The target was a Barstar (barnase inhibitor) domain-containing protein from Chryseobacterium.

Target sequence: MTPIKENQFIFSDDGNTKIFLREKYFEFVCLLITDFFKKEIIKNDFYTYFVNLLNDLEDDYGVFFIEHQLPIHWALCIIQNKHTVDTHSSNDESRLIEIWSEFKKQNGLKSFIIG

Starting nanobody, numbered sequentially along its chain: EVQLVESGGGLVQPGGSLRLSCAASGFTIQLHPMSWVRQAPGKGLEWIGTIFWDDYTKYNPSLKSLVTISRDNSKNTLYLQMNSLRAEDTATYYCAADFGLSLLRGGLPGNYWGQGTTVTVSS

Backbone model:
């Protein structure tokens, strides 16, 4: 059972209606925790913060606040229970790209933002 | 070491087209938001657009019909296609890579910038 209340968040970007797939985004972050980092998901304070960040979206600013960070950044924040993490030391970028490619294929996605 | 090197600038006639390139090294371009920004002589910086790690592309509304941002992940290279160029498009064009700080700082679209490539549109 996902803690994300609704997958589709409808917003406007430059007068055009867009949809951010926030449940799928959260699923991908969780996949990185379990499959890329080989860690358990612990429902700590940052996990709760991130769930609320996704559920409480109001506009395009919130969407792009999330999208300007990498999913691996959010995954590390949950793992470390911290708001600041170092993502520059990730050395297995090819595996990250493969996980993303497989996730897109399995979910019929090109992007987390459609429209 | 993160490096961004723009190329493809030069002199072009009004109504012409030009494709700029930004070769990236020291990081994987596919995994970061990448932006194009320009600065006309004597003017401030103008954001052109951003391509996100998941391929969503966001554009400056005033430029959206004239430009296309793309990337070739196998070459680790970002592109800016510009069409129907006008004298007012004369500028130095920069690419920028975002490592997660631009929205928090309230302005500029990236932490790492190239040195720029100059486009001159003149009849």

All structures were computer models, and all binding outcomes were predictions drawn from them rather than measurements.

## Variant 1

With P33Q, W53V and Y56M, predicted binding fell sharply, and the starting design remained the running best. Binder Trp53 had nestled against target Phe28, Leu70, Pro71, Trp100 and Phe112, a hydrophobic patch that valine was probably too small to fill. No reliable complex emerged, and the other mutations could have contributed.

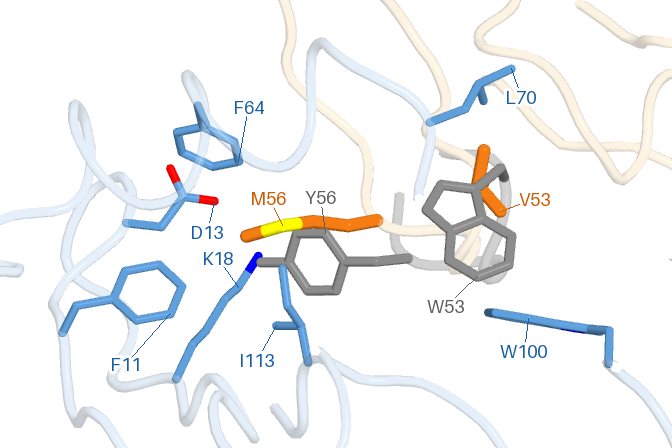
Y56M and W53V near target Asp13, Phe64 and Trp100, with old side chains gray, new ones orange and target residues blue. Each close-up shows one of several predicted models, with close polar atoms joined by dashes; the text goes by what most predictions agree on, which may be fewer bonds.

## Variant 2

F52N, Y56L and D98G on the binder: predicted binding roughly flat against the running best, so none was kept. Asn52 exchanged packing for a hydrogen bond to the target's Glu67 backbone, while Leu56 still covered target Phe64 and Ile113. Bonds to target Asp13 and His68 disappeared, but the binder shifted and its Trp53 found new contacts, perhaps compensating.

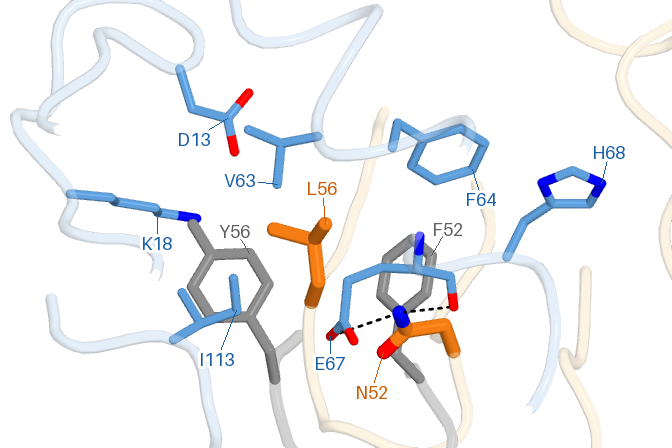
Y56L and F52N near target Phe64, Glu67 and Ile113.

## Variant 3

Consider Q30E and H32R, which left predicted binding about level and were dropped. Glu30 lay against target Ile97 as glutamine had, and Arg32 made fuller contact with target Leu70, without evident benefit.

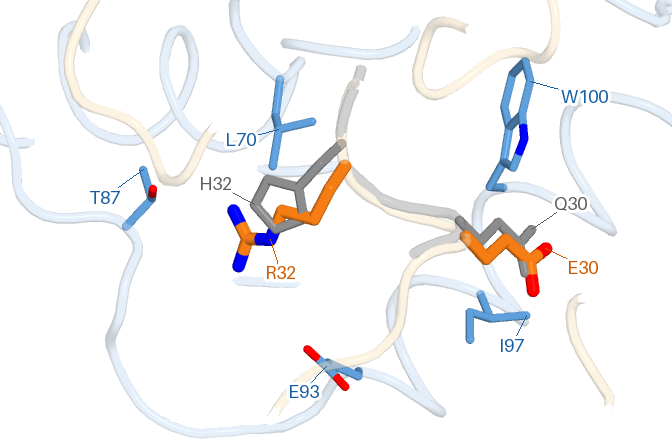
Q30E and H32R near target Leu70, Glu93 and Ile97.

## Variant 4

With P33A, Y56M and K58T, predicted binding stayed put, as did the running best. Ala33 only grazed target His68. Met56 preserved tyrosine's packing without its hydrogen bond to target Asp13, and Thr58 replaced the salt bridge to that aspartate with a hydrogen bond. Neither original link appeared essential.

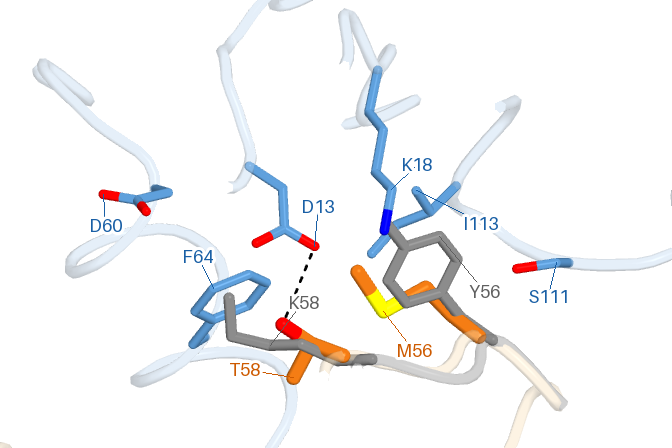
Y56M and K58T near target Asp13, Lys18 and Phe64.

## Variant 5

L31H and F52S on the binder: predicted binding down against the running best. Leu31 had rested on target Glu93, Leu96 and Ile97, and Phe52 on target Phe64, Glu67 and His68. The polar replacements plausibly covered these helical surfaces less well, though their placement was uncertain.

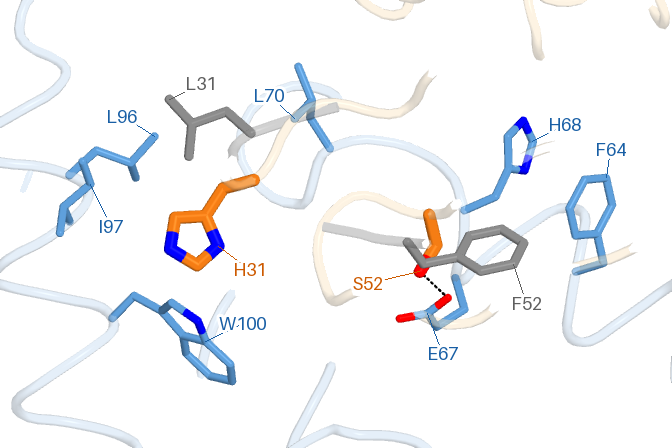
F52S and L31H near target Phe64, His68, Leu96 and Ile97.

## Variant 6

Consider H32L, F52K and L104Y, which greatly worsened predicted binding and gave no dependable pose. Binder His32 and Leu104 had made little or no contact, so suspicion fell on the charge introduced at position 52, beside target Phe64.

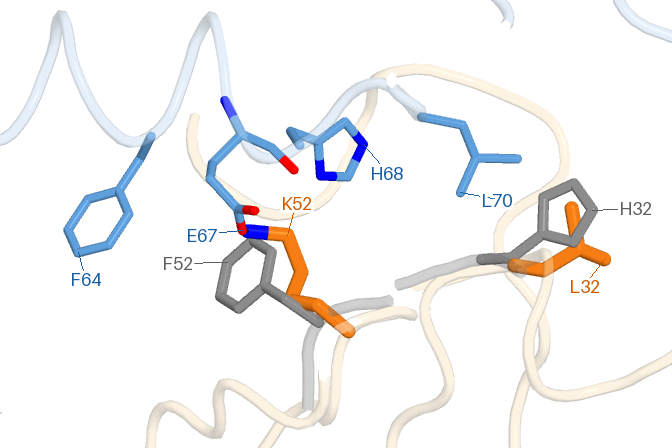
F52K and H32L near target Phe64, Glu67 and Leu70.

## Variant 7

With P33L and W53V, predicted binding dropped steeply, and the binder could not be placed reliably. Removing the large indole from the target's hydrophobic patch was again a likely cause, although leucine might also have crowded target His68, where binder Pro33 had sat.

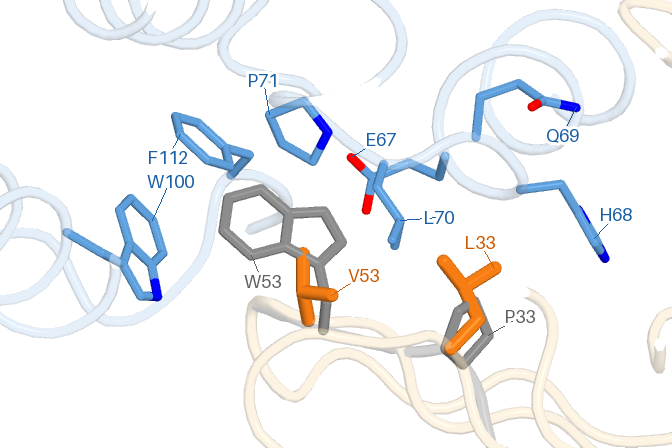
W53V and P33L near target His68, Leu70 and Trp100.

## Variant 8

F52W and Y56W on the binder: predicted binding down against the running best. Both original rings had leaned on target Phe64. Two larger rings may have competed for that space, but the model was too uncertain to show it.

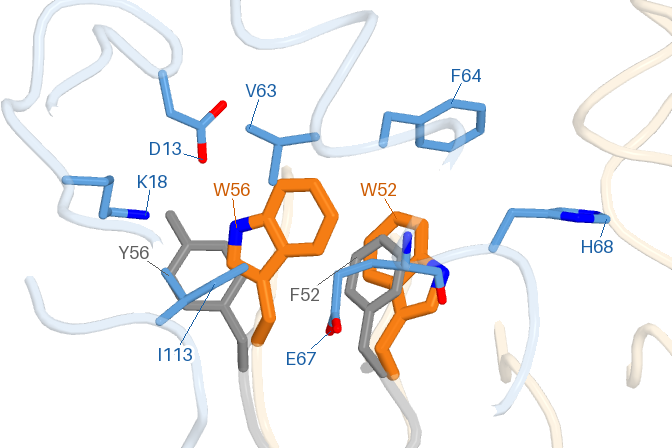
Y56W and F52W near target Phe64, Glu67 and Ile113.

## Variant 9

Consider T28H and Y56K, which weakened predicted binding. His28 kept threonine's hydrogen bond to target Glu93 and added packing. Lys56 reached the backbone of target Ile113 and Gly115, abandoning Asp13, Lys18 and Phe64. Those losses, and that of binder Gly100's bond to target Gln69, may have outweighed the new polar contacts.

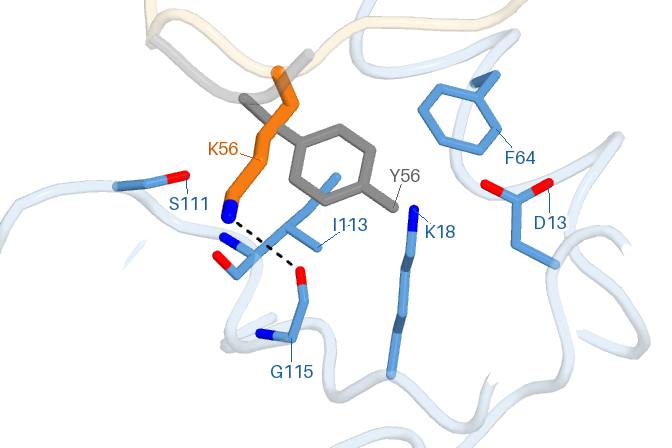
Y56K near target Lys18, Phe64, Ile113 and Gly115.

## Variant 10

With T50G and Y56G, predicted binding fell heavily, leaving no trustworthy complex. Thr50 had only brushed target His68, whereas Tyr56 had covered target Lys18, Phe64 and Ile113. Glycine offered no side chain to replace that packing, and the pair may have loosened the binder's CDR2 loop.

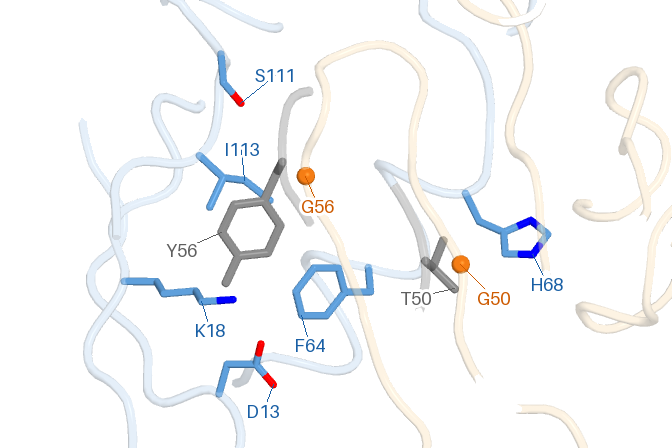
Y56G and T50G near target Phe64, His68 and Ile113.

## Variant 11

W53V, D98L and F99T on the binder: predicted binding far below the running best, with no settled pose. Besides Trp53, the variant removed Asp98, which had hydrogen-bonded to target His68, and Phe99, which had touched target His88. The tryptophan was the likeliest major loss, though not an isolated one.

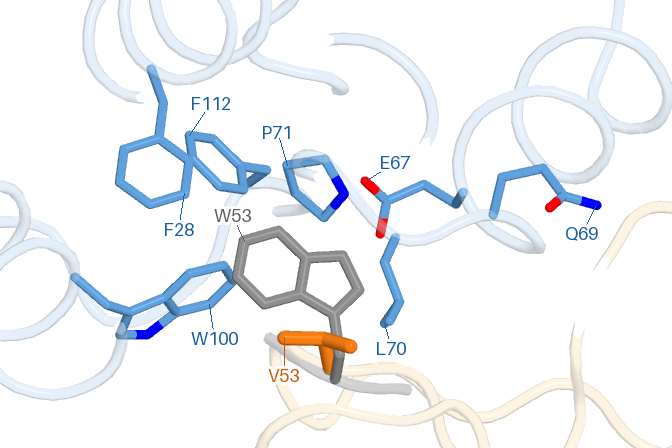
W53V near target Phe28, Pro71, Trp100 and Phe112.

## Variant 12

Consider Y56H and G100T, which scarcely moved predicted binding and were not retained. His56 preserved the packing on target Lys18, Phe64 and Ile113 and hydrogen-bonded to Lys18 instead of Asp13, so a smaller ring seemed adequate. The binder's CDR3 lost its bond to target Gln69 and its contact with target His88 at no apparent net cost.

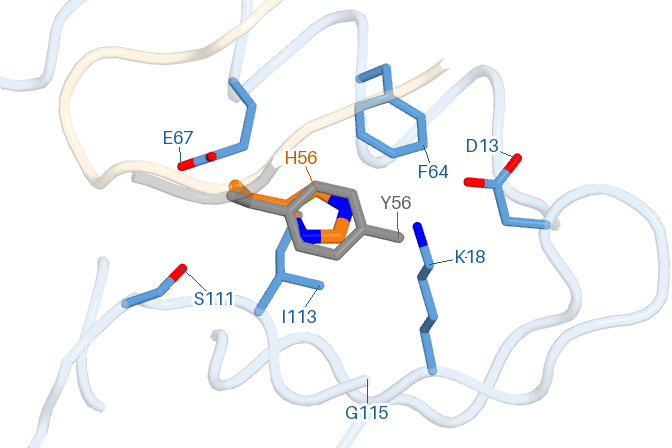
Y56H near target Asp13, Lys18 and Phe64.

## Variant 13

With D55S, Y56R and D98N, predicted binding declined sharply. Asp55 had hardly reached target Lys110, and Asn98 could in principle still bond to target His68. Arginine in place of Tyr56 was more suspect, possibly repelling target Lys18, but no reliable structure was available to check.

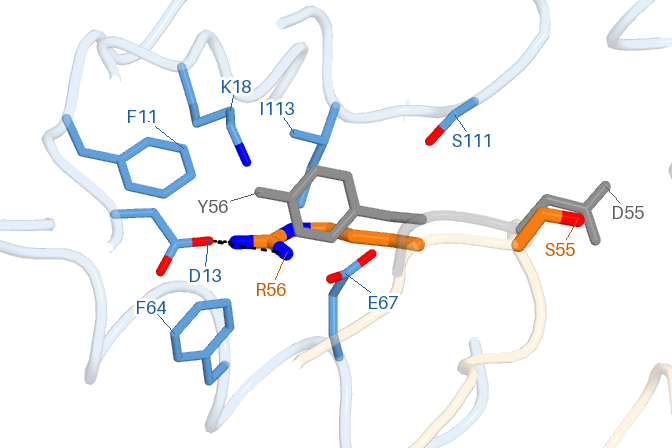
Y56R and D55S near target Asp13, Lys18 and Phe64.

## Variant 14

D54N, Y56E and D98A on the binder: predicted binding far down against the running best. The original residues had hydrogen-bonded to target Ser111, Phe112, Asp13 and His68. Glutamate probably substituted poorly for a ring beside the acidic target Asp13, although the new contacts remained unresolved.

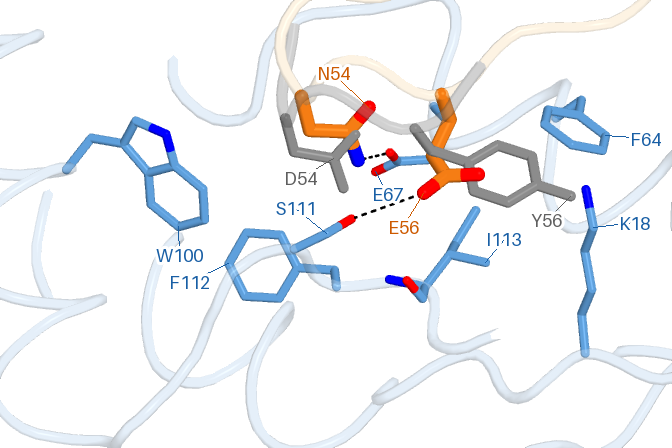
D54N and Y56E near target Phe64, Ser111 and Phe112.

## Variant 15

Consider D54P, K58R and G100A, which lowered predicted binding and left the pose uncertain. Asp54 had used both backbone and side chain to bond to target Ser111. Proline, lacking an amide hydrogen and a polar side chain, may have broken that network, though the other mutations could share responsibility.

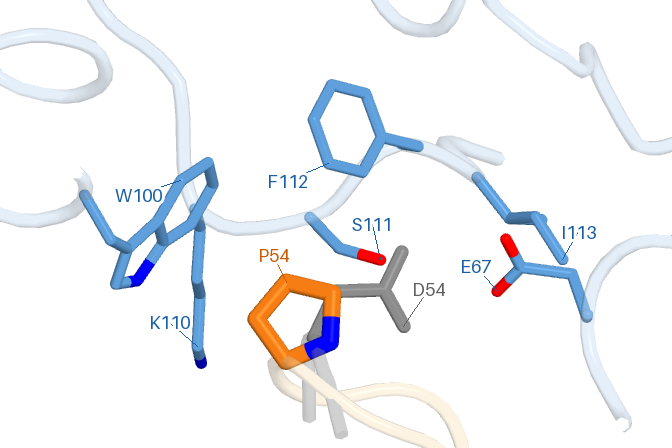
D54P near target Trp100, Ser111 and Phe112.

## Variant 16

With W53V, S102D and L103K, predicted binding plunged, and the starting design was still the running best. No credible complex formed. Losing Trp53 probably mattered, and lysine also put a charge where binder Leu103 had met target Phe65.

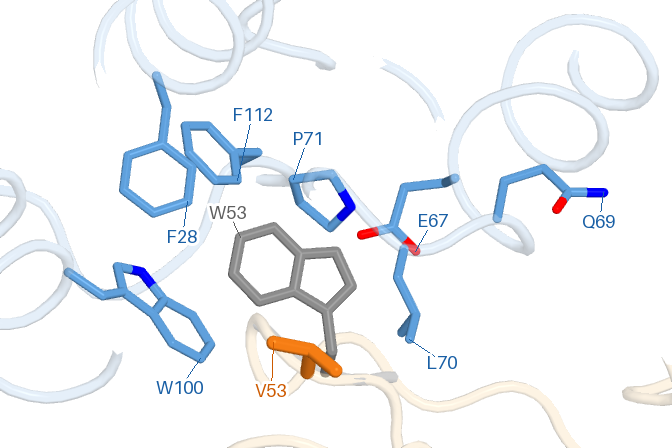
W53V near target Phe28, Leu70 and Trp100.

## Variant 17

F99L and S102D on the binder: predicted binding up, making this the new running best. Neither new residue held a steady contact, and Phe99's packing on target His88 was gone. Binder Leu101 gained target His73, while binder Asp54 lost its backbone bond to target Ser111. CDR3 may have settled differently, but the contacts did not clearly explain the gain.

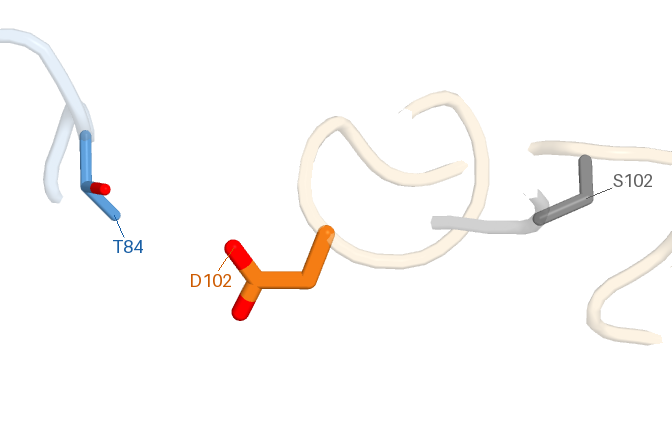
S102D near target Thr84, with the old binder laid onto the new pose.

## Variant 18

Consider H32Y, F52L and G100K, which improved predicted binding over variant 17 and were carried forward. Where histidine had only skimmed the surface, Tyr32 packed against target Leu70 and hydrogen-bonded to target Glu93. Leu52 kept phenylalanine's partners, and binder Thr50 now reached target Phe64, perhaps because leucine left more room. Lys100 made no lasting contact. No mutation could be credited alone.

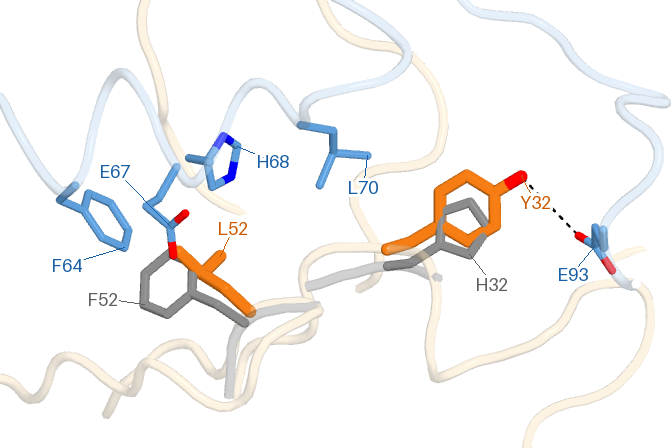
F52L and H32Y near target Phe64, His68, Leu70 and Glu93.

## Variant 19

With L52K and L99R, predicted binding fell far below the running best, and both were discarded. Lys52 formed a salt bridge with target Glu67, and Arg99 made a backbone hydrogen bond to target Thr87. However, binder positions 50 and 52 both lost target Phe64. Together with variant 6, this suggested that a charge pair could not repay the lost nonpolar packing.

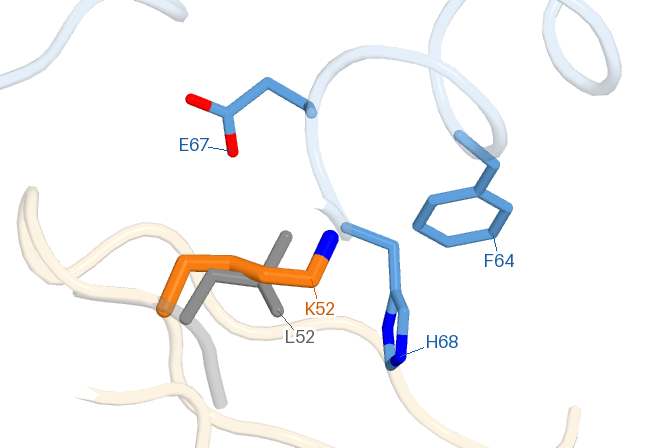
L52K near target Phe64, Glu67 and His68.

## What the target wanted

The best design was variant 18, carrying H32Y, F52L, F99L, G100K and S102D. It was predicted to bind far better than the start, with a confidently modeled interface.

Final sequence: EVQLVESGGGLVQPGGSLRLSCAASGFTIQLYPMSWVRQAPGKGLEWIGTILWDDYTKYNPSLKSLVTISRDNSKNTLYLQMNSLRAEDTATYYCAADLKLDLLRGGLPGNYWGQGTTVTVSS

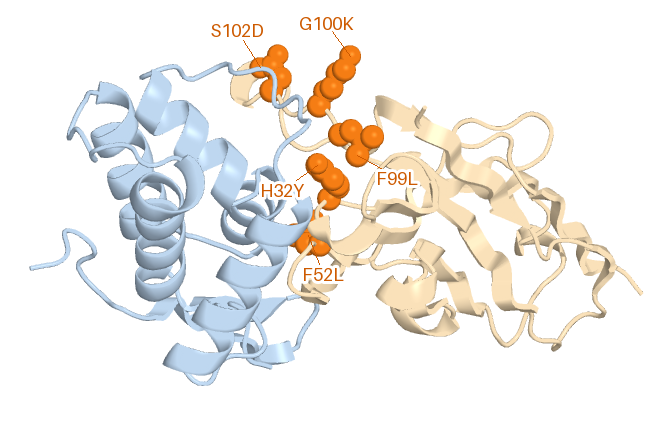
The final complex, with the target pale blue, the binder pale orange and side chains that differ from the start as orange spheres.

The predictions favored an interface centered on the binder's CDR2. Trp53 filled the patch around target Phe28, Trp100 and Phe112, and every variant with valine there fared far worse, although always alongside other mutations. Asp54 supplied hydrogen bonds to target Ser111 and Phe112. Position 52 did best with a medium-sized nonpolar residue against target Phe64. Position 56 suited side chains covering target Phe64 and Ile113: tyrosine, with histidine, leucine and methionine tolerated. Nearby, binder Lys58 and Lys64 paired with target aspartates.

In CDR1, the favored design set Leu31 against target Leu96 and Ile97, with Tyr32 spanning target Leu70 and Glu93. In CDR3, Leu101 and Leu103 provided nonpolar packing around target His73, while Asp98 and Asp102 hydrogen-bonded to target His68 and Thr84, respectively.

With the caution that mutations always came in groups, the predictions argued against shrinking binder Trp53, replacing Asp54, placing lysine or serine at 52, putting a charge or glycine at 56, or enlarging 52 and 56 together. They favored preserving nonpolar coverage over trading it for an extra salt bridge.